The binder covers a largely helical surface of a bacterial sensory transduction regulator from Saprospira, where nonpolar and aromatic side chains lie among charged and polar ones. The structures and binding effects described here are inferred by computation, and none has been observed experimentally.

Target sequence, possibly one domain of the protein: MKELADYQATIEAAIQKLGVDPKVCRTDKENRWHLHRGNAEIVVLLRESTTFEQKKRPSLVIVSPIVVVPAAIEARQELMELILKTNHQLITESFSMTREQAGHEVVYLSSTYFIEEMSEKEIEYSLSSQSYFALQFTSMLRKRFMGIDDKETAQKEHTPFKLDDE

Starting 82-residue minibinder: DEEGERELSKEKREEMMKFMKEVAKEFKKENPGEDDDIEIEMKLLVIAFQKFPAKFPDITSLQISRFLDEKPDAFLELLKEE

A model of the two together, with the target as the first chain:
């Protein structure tokens, strides 16, 4: 059975293969990494989840804030319908919504895995998939519901995941 | 350890672009409706990303992501083409 430190190293190896230095994205909190792809934020967490039999298992959690829910009822209903329909098509990621402490509601894209069941390539795929969808959905939904042109901003401040020629 | 496979060859890129066109064409048949509908656009982006690993098992998710990032609107533009 692998120790938690072994999973930390595997996650960091996958992050490095994406072209991101794990030392730069690691936070003050152990087992938490912050990545960016354009204006999209990708938070990677390694934590323990309790199973049905009360066993604690290490879990990989990848979370991205996508869009603030609009206050106008019609726009809110449109956004909710879009994300529910898109959830139907996604395999490993899903949209969710929660209320922030400031009272705003935020839509997130997230995925959760028992990391014991994953190869290094599956972890790489999961990070790539989540970050791709976070970039695309952030760009589309913020433009539609918040009036923000993230593609113009992203071109000035950040490139896509850089696979240096690396 | 194949150095050329880490960077996609021109031939492989052309093959992937042809596949993108096939995916967009099949998508149109299965999803009749307006091409500029955001629901349809989001659906295409999901399906397109998910089909690449099965078609090209010898390329990595990183290579797929780079290819798609080169022209991020390419799938949506293909949705609107003949």

The binder initially meets the target through its second and third helices. Each design adds mutations to the template, meaning the best design so far. Mutations are always in the binder, and target residues are marked as such.

Does the association become less stable with histidine in place of Met42, valine in place of Leu62 and glutamate in place of Asp73? Met42, in helix 2, nestles among target Thr86, Phe95, Phe137, Met140 and Leu141. Leu62, in helix 3, touches target Lys17 and Leu18; Asp73, in helix 4, has no regular partner.

Prediction: Yes, far less stable, so the template stays. No reliable bound arrangement emerges to show new contacts. Polar histidine plausibly suits the greasy pocket poorly, though the three effects cannot be separated.

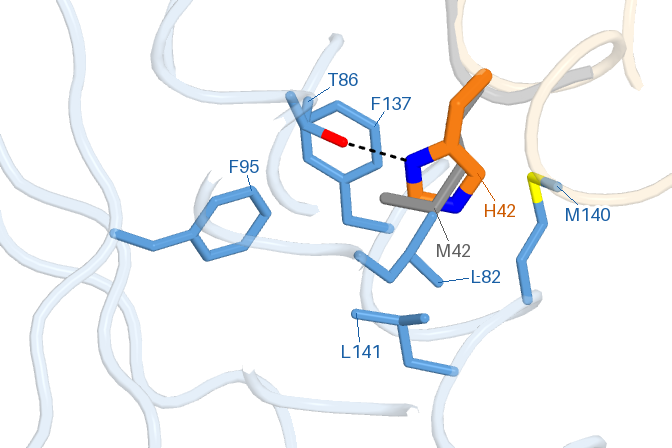
Histidine (orange) in place of Met42 (gray), with target residues in blue, including Phe95, Phe137 and Met140. These views use one predicted model apiece and draw its polar contacts as dashes; a bond that most other predictions lack is treated as absent in the text.

Is recognition compromised by glutamine in place of Glu7, glutamate in place of Leu62 and glutamine in place of Ser65? Loop residue Glu7 makes no lasting contact, Leu62 meets target Lys17 and Leu18, and Ser65, in helix 3, hydrogen-bonds to target Arg37.

Prediction: Yes, recognition suffers, and the mutations are dropped. Gln65 bonds to target Arg37 and Ser128 and touches target Tyr132, but Gln7 and Glu62 find no partner. Losing leucine's nonpolar contact may outweigh the additions.

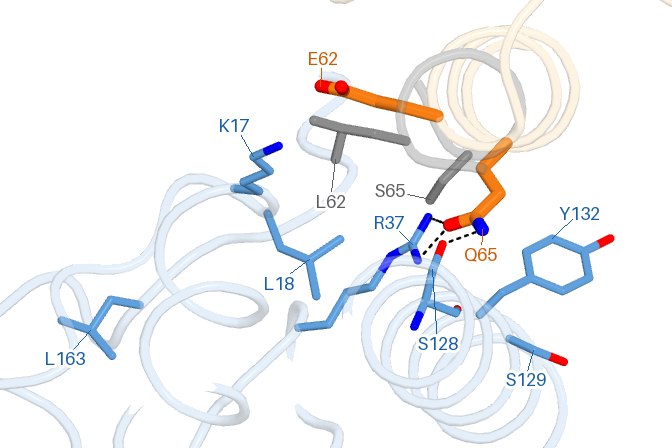
Glutamine in place of Ser65 and glutamate in place of Leu62, with target Leu18, Arg37 and Ser128.

Would binding be weaker or stronger with tyrosine in place of Glu39, glutamate in place of Lys43 and tryptophan in place of Arg66? In helix 2, Glu39 touches target Leu82 and forms a salt bridge with target Lys85, while Lys43 meets target Gln89. Arg66, in helix 3, is unengaged.

Prediction: Weaker, most likely; the template stands. Tyr39 and Glu43 keep the same neighbours and Trp66 gains none. The salt bridge disappears, as does Leu45's contact with target Met140, and the missing charge pair is one plausible cause.

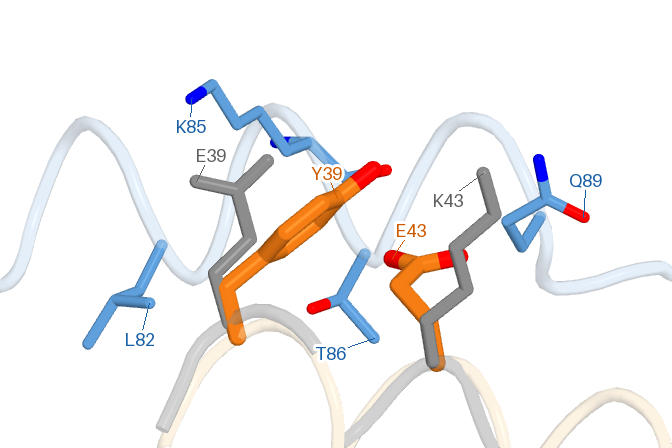
Tyrosine in place of Glu39 and glutamate in place of Lys43, with target Leu82, Lys85 and Gln89.

What is the likely effect of alanine in place of Leu45, tyrosine in place of Phe49 and lysine in place of Pro53, all in helix 2? Leu45 touches target Met140, Phe49 lies against target Tyr125, Ser129, Tyr132 and Phe133, and Pro53 has no consistent contact.

Prediction: Likely a gain in binding, and this becomes the template. Ala45 touches target Gln136 and bonds through its backbone to target Tyr132. Tyr49 keeps the ring's contacts except target Tyr125, which Lys53 grazes. Ile38, Glu41 and Met42 gain contacts too. Trimming a side chain and removing a helix-disrupting proline may seat the helix better, but no single mutation can be credited.

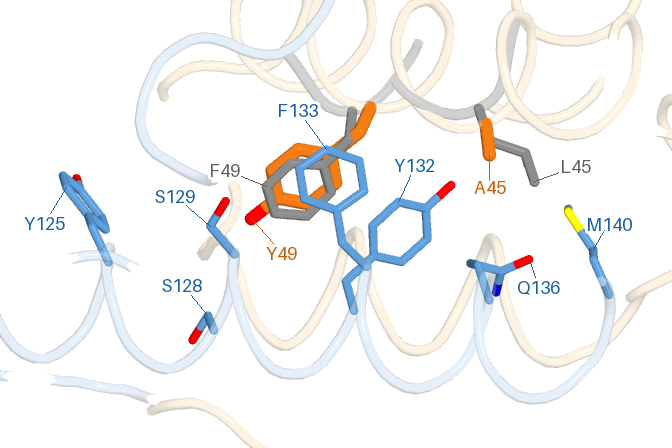
Tyrosine in place of Phe49 and alanine in place of Leu45, with target Tyr132, Phe133 and Gln136.

Can you tell whether leucine in place of Ile64 and asparagine in place of Ser65 compromise binding? In helix 3, Ile64 lacks a target partner, while Ser65 bonds to target Arg37 and touches target Tyr132.

Prediction: They do not; they strengthen it, and both are carried forward. Leu64 remains unengaged, but Asn65 hydrogen-bonds to target Arg37 and Ser128. Ser61 gains a bond to target Glu124, and Tyr49 one to the backbone of target Ser129, while Gln50 and Asp69 each lose one. The short amide may organize this polar network better.

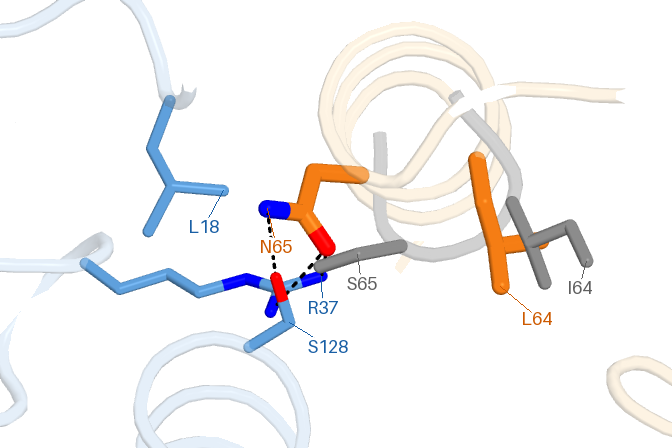
Asparagine in place of Ser65 and leucine in place of Ile64, the old binder overlaid on the new pose, with target Leu18, Arg37 and Ser128.

Do serine in place of Ala45, arginine in place of Lys53 and glutamate in place of Phe75 make the association less stable? Ala45 contacts target Tyr132 and Gln136, Lys53 grazes target Tyr125, and Phe75, in helix 4, brushes target Tyr132.

Prediction: No, stability is about the same, and the template is retained. Ser45 still meets target Gln136, Glu75 skims target Tyr132, and Arg53 rests on target Tyr125 while bonding to target Ser128. Contacts lost by Met42, Asp69 and Leu76 may offset the gains.

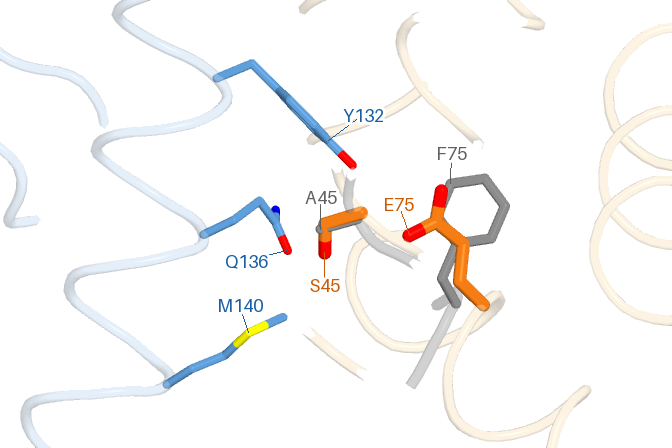
Serine in place of Ala45 and glutamate in place of Phe75, with target Tyr132, Gln136 and Met140.

Do tyrosine in place of Phe27 and aspartate in place of Leu62 compromise recognition? Phe27, in helix 1, makes no lasting contact; Leu62 now rests against target Leu18 and Gly19.

Prediction: Yes, recognition is compromised, and neither is kept. Tyr27 stays unengaged. Asp62 forms a salt bridge with target Arg37, but Asn65 loses its bond to that arginine and Ser61 leaves target Glu124. The new charge pair apparently cannot repay the lost packing and bonds.

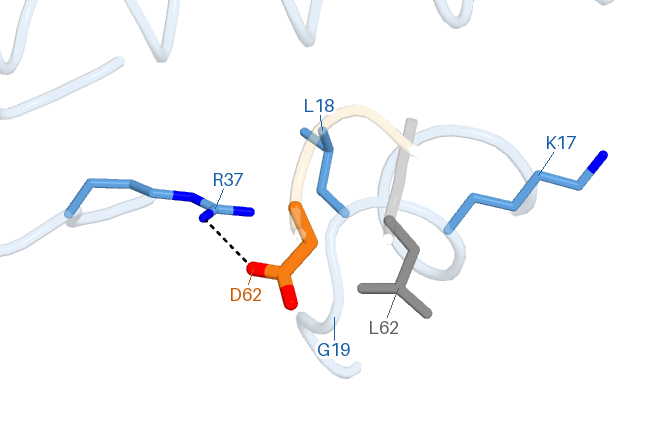
Aspartate in place of Leu62, with target Leu18, Gly19 and Arg37.

Would glycine in place of Asp73 make binding weaker or stronger? In this template, Asp73 forms a salt bridge with target Lys151.

Prediction: Probably neither; binding is roughly equal, and Asp73 stays. Gly73 has no persistent contact, suggesting that this particular bridge contributes little.

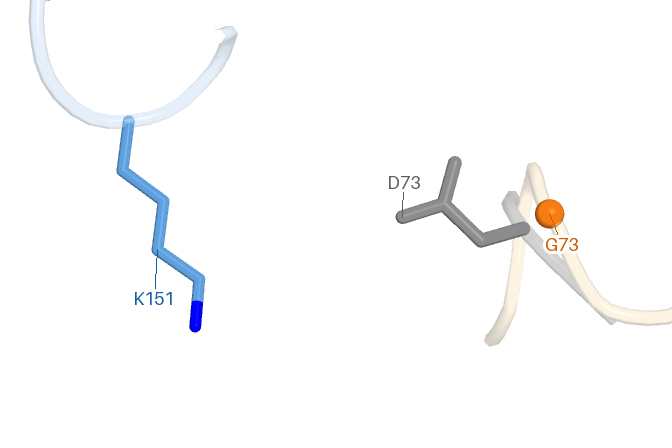
Glycine in place of Asp73, with target Lys151.

What is the likely effect of aspartate in place of Glu39 and histidine in place of Gln50? Glu39 touches target Leu82 and pairs with target Lys85; Gln50, in helix 2, just reaches target Gln89 and Ile91.

Prediction: Likely no real change, so the template stands. Asp39 preserves the salt bridge, and His50 lies against target Ile91 and Phe133, while Ala45, Asp69 and Leu76 each lose a contact. Negative charge may matter more than length at position 39.

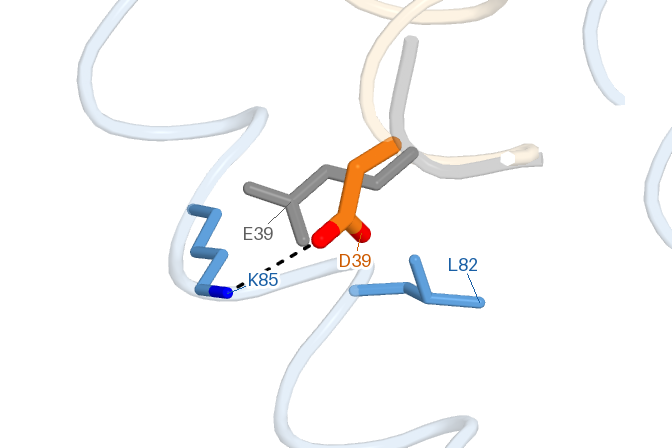
Aspartate in place of Glu39, with target Leu82 and Lys85.

Can you tell whether leucine in place of Phe75 compromises binding? The phenylalanine only brushes target Tyr132.

Prediction: It does not; it strengthens it, and Leu75 joins the template. Leucine touches that tyrosine just as lightly, and Ala45 loses its backbone bond to it, so the contacts do not explain the gain.

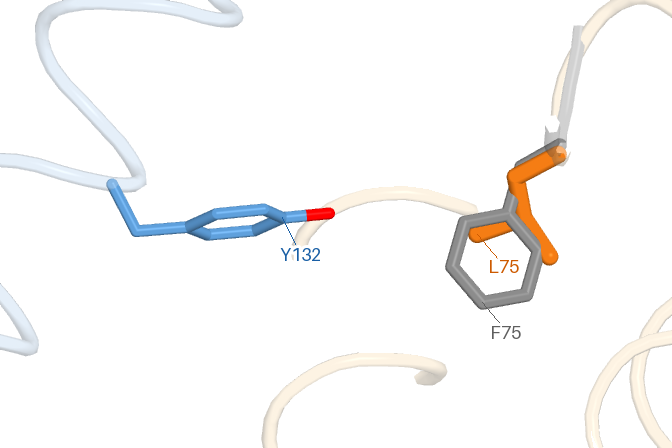
Leucine in place of Phe75, with target Tyr132.

Is the association less stable with leucine in place of Ile38, phenylalanine in place of Tyr49 and serine in place of Asn65? Ile38, in helix 2, touches target Leu82, Met140 and Arg144. Tyr49 hydrogen-bonds to target Ser128 and Ser129, and Asn65 to target Arg37 and Ser128.

Prediction: No, stability is about the same, and the template is unchanged. Leu38 keeps the same neighbours, Phe49 retains the ring packing without the hydrogen bonds, and Ser65 bonds only to target Arg37. The ring at position 49 seems more important than its hydroxyl.

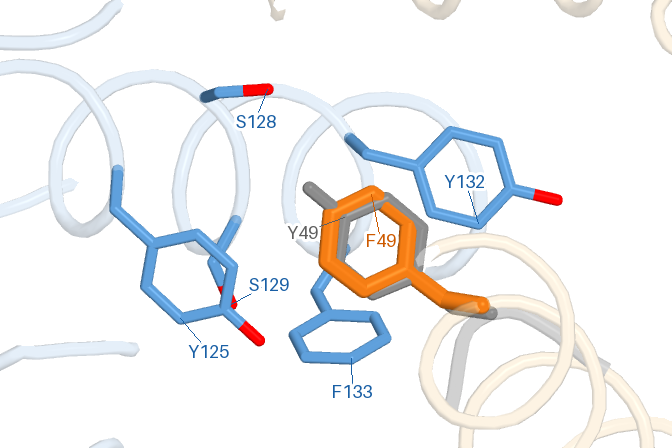
Phenylalanine in place of Tyr49, with target Ser128, Ser129, Tyr132 and Phe133.

Do phenylalanine in place of Ile38 and tryptophan in place of Asp69 compromise recognition? Ile38 meets target Leu82, Met140 and Arg144; Asp69, in helix 3, forms a salt bridge with target Arg37.

Prediction: Yes, severely, and both are discarded. Phe38 adds contact with target Leu141, while Trp69 trades the bridge for target Leu135 and Asp150. The binder shifts, and Glu41, Ala45 and Ser61 lose contacts. Added bulk, lost charge or both could be responsible.

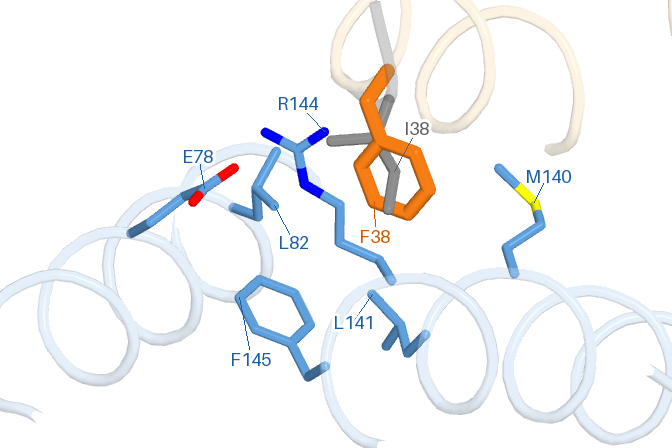
Phenylalanine in place of Ile38, with target Leu82, Met140, Leu141 and Arg144.

Would binding be weaker or stronger with leucine in place of Glu41, valine in place of Ile47 and aspartate in place of Leu62? In helix 2, Glu41 touches target Met140 and Ile47 has no regular partner. Leu62 meets target Leu18 and Gly19.

Prediction: Weaker, most likely; the template stays. Contacts at positions 41 and 47 are unchanged, but Asp62 retains only target Leu18, and Ser61 loses its bond to target Glu124. Aspartate is the likeliest cause, given the earlier designs with an acid there.

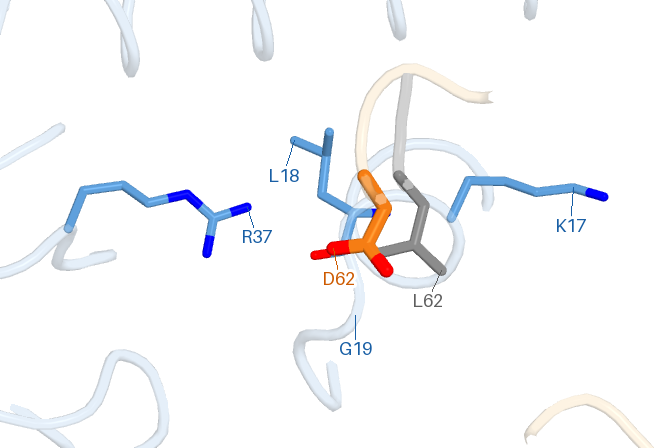
Aspartate in place of Leu62, with target Lys17, Leu18 and Gly19.

What is the likely effect of lysine in place of Asp35, leucine in place of Ile38 and asparagine in place of Asp69? Loop residue Asp35 is unengaged, Ile38 touches target Leu82, Met140 and Arg144, and Asp69 pairs with target Arg37.

Prediction: Likely a loss in binding, so none is kept. Lys35 finds no partner and Leu38 keeps its neighbours. Asn69 moves to target Tyr132 and Gln136, and the binder shifts. Since Leu38 is tolerated in an earlier design, suspicion falls mainly on the lost salt bridge.

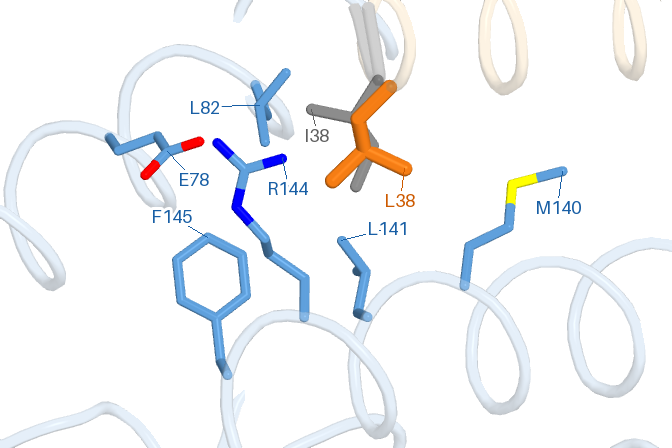
Leucine in place of Ile38, with target Leu82, Met140 and Arg144.

Can you tell whether aspartate in place of Leu62, by itself, compromises binding? The leucine lies against target Leu18 and Gly19.

Prediction: Yes, binding is compromised, and Leu62 stays. Asp62 touches only target Leu18, Ser61 parts from target Glu124, and Leu76 from target Met140. Here the cost belongs to aspartate alone, probably because a short, charged side chain covers this nonpolar spot poorly.

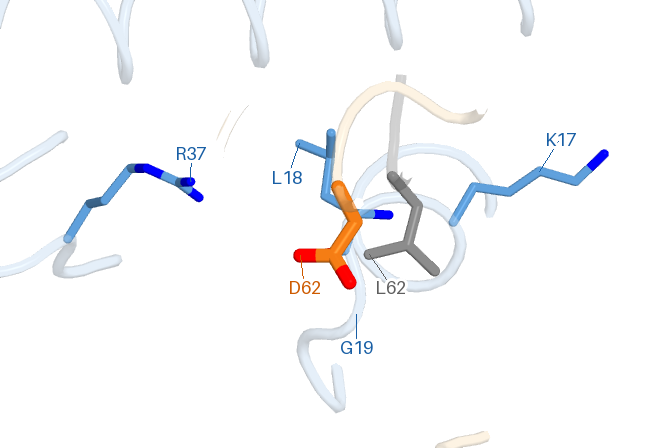
Aspartate in place of Leu62, with target Lys17, Leu18, Gly19 and Arg37.

The best design overall carries Ala45, Tyr49, Lys53, Leu64, Asn65 and Leu75. It is predicted to bind far better than the starting design, with a confidently modelled interface.

Its sequence: DEEGERELSKEKREEMMKFMKEVAKEFKKENPGEDDDIEIEMKLAVIAYQKFKAKFPDITSLQLNRFLDEKPDALLELLKEE

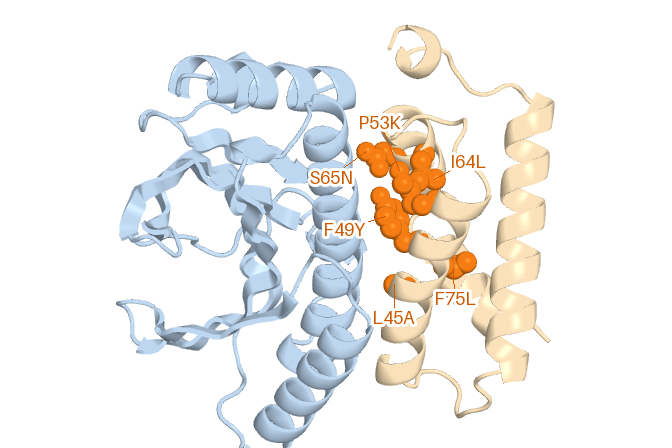
The final complex, with the target pale blue, the binder pale orange and side chains that differ from the start as orange spheres.

The predictions favor a nonpolar core on binder helix 2: isoleucine or leucine at position 38, methionine at 42 in the pocket around target Phe95 and Phe137, Val46 (never varied) against target Leu90 and Phe133, and an aromatic ring at 49 beside target Tyr132. A small residue fits at 45. On helix 3 they favor leucine at 62 against target Leu18 and a compact hydrogen-bonding side chain at 65. Acids at 39 and 69 appear useful for pairing with target Lys85 and Arg37, respectively, and leucine is preferred to phenylalanine at 75.

The clearest thing to avoid is an acid at 62. With less certainty, because these mutations come in groups, the predictions also disfavor histidine at 42, bulky aromatics at 38 and 69 together, and removing the negative charge at 39 or 69.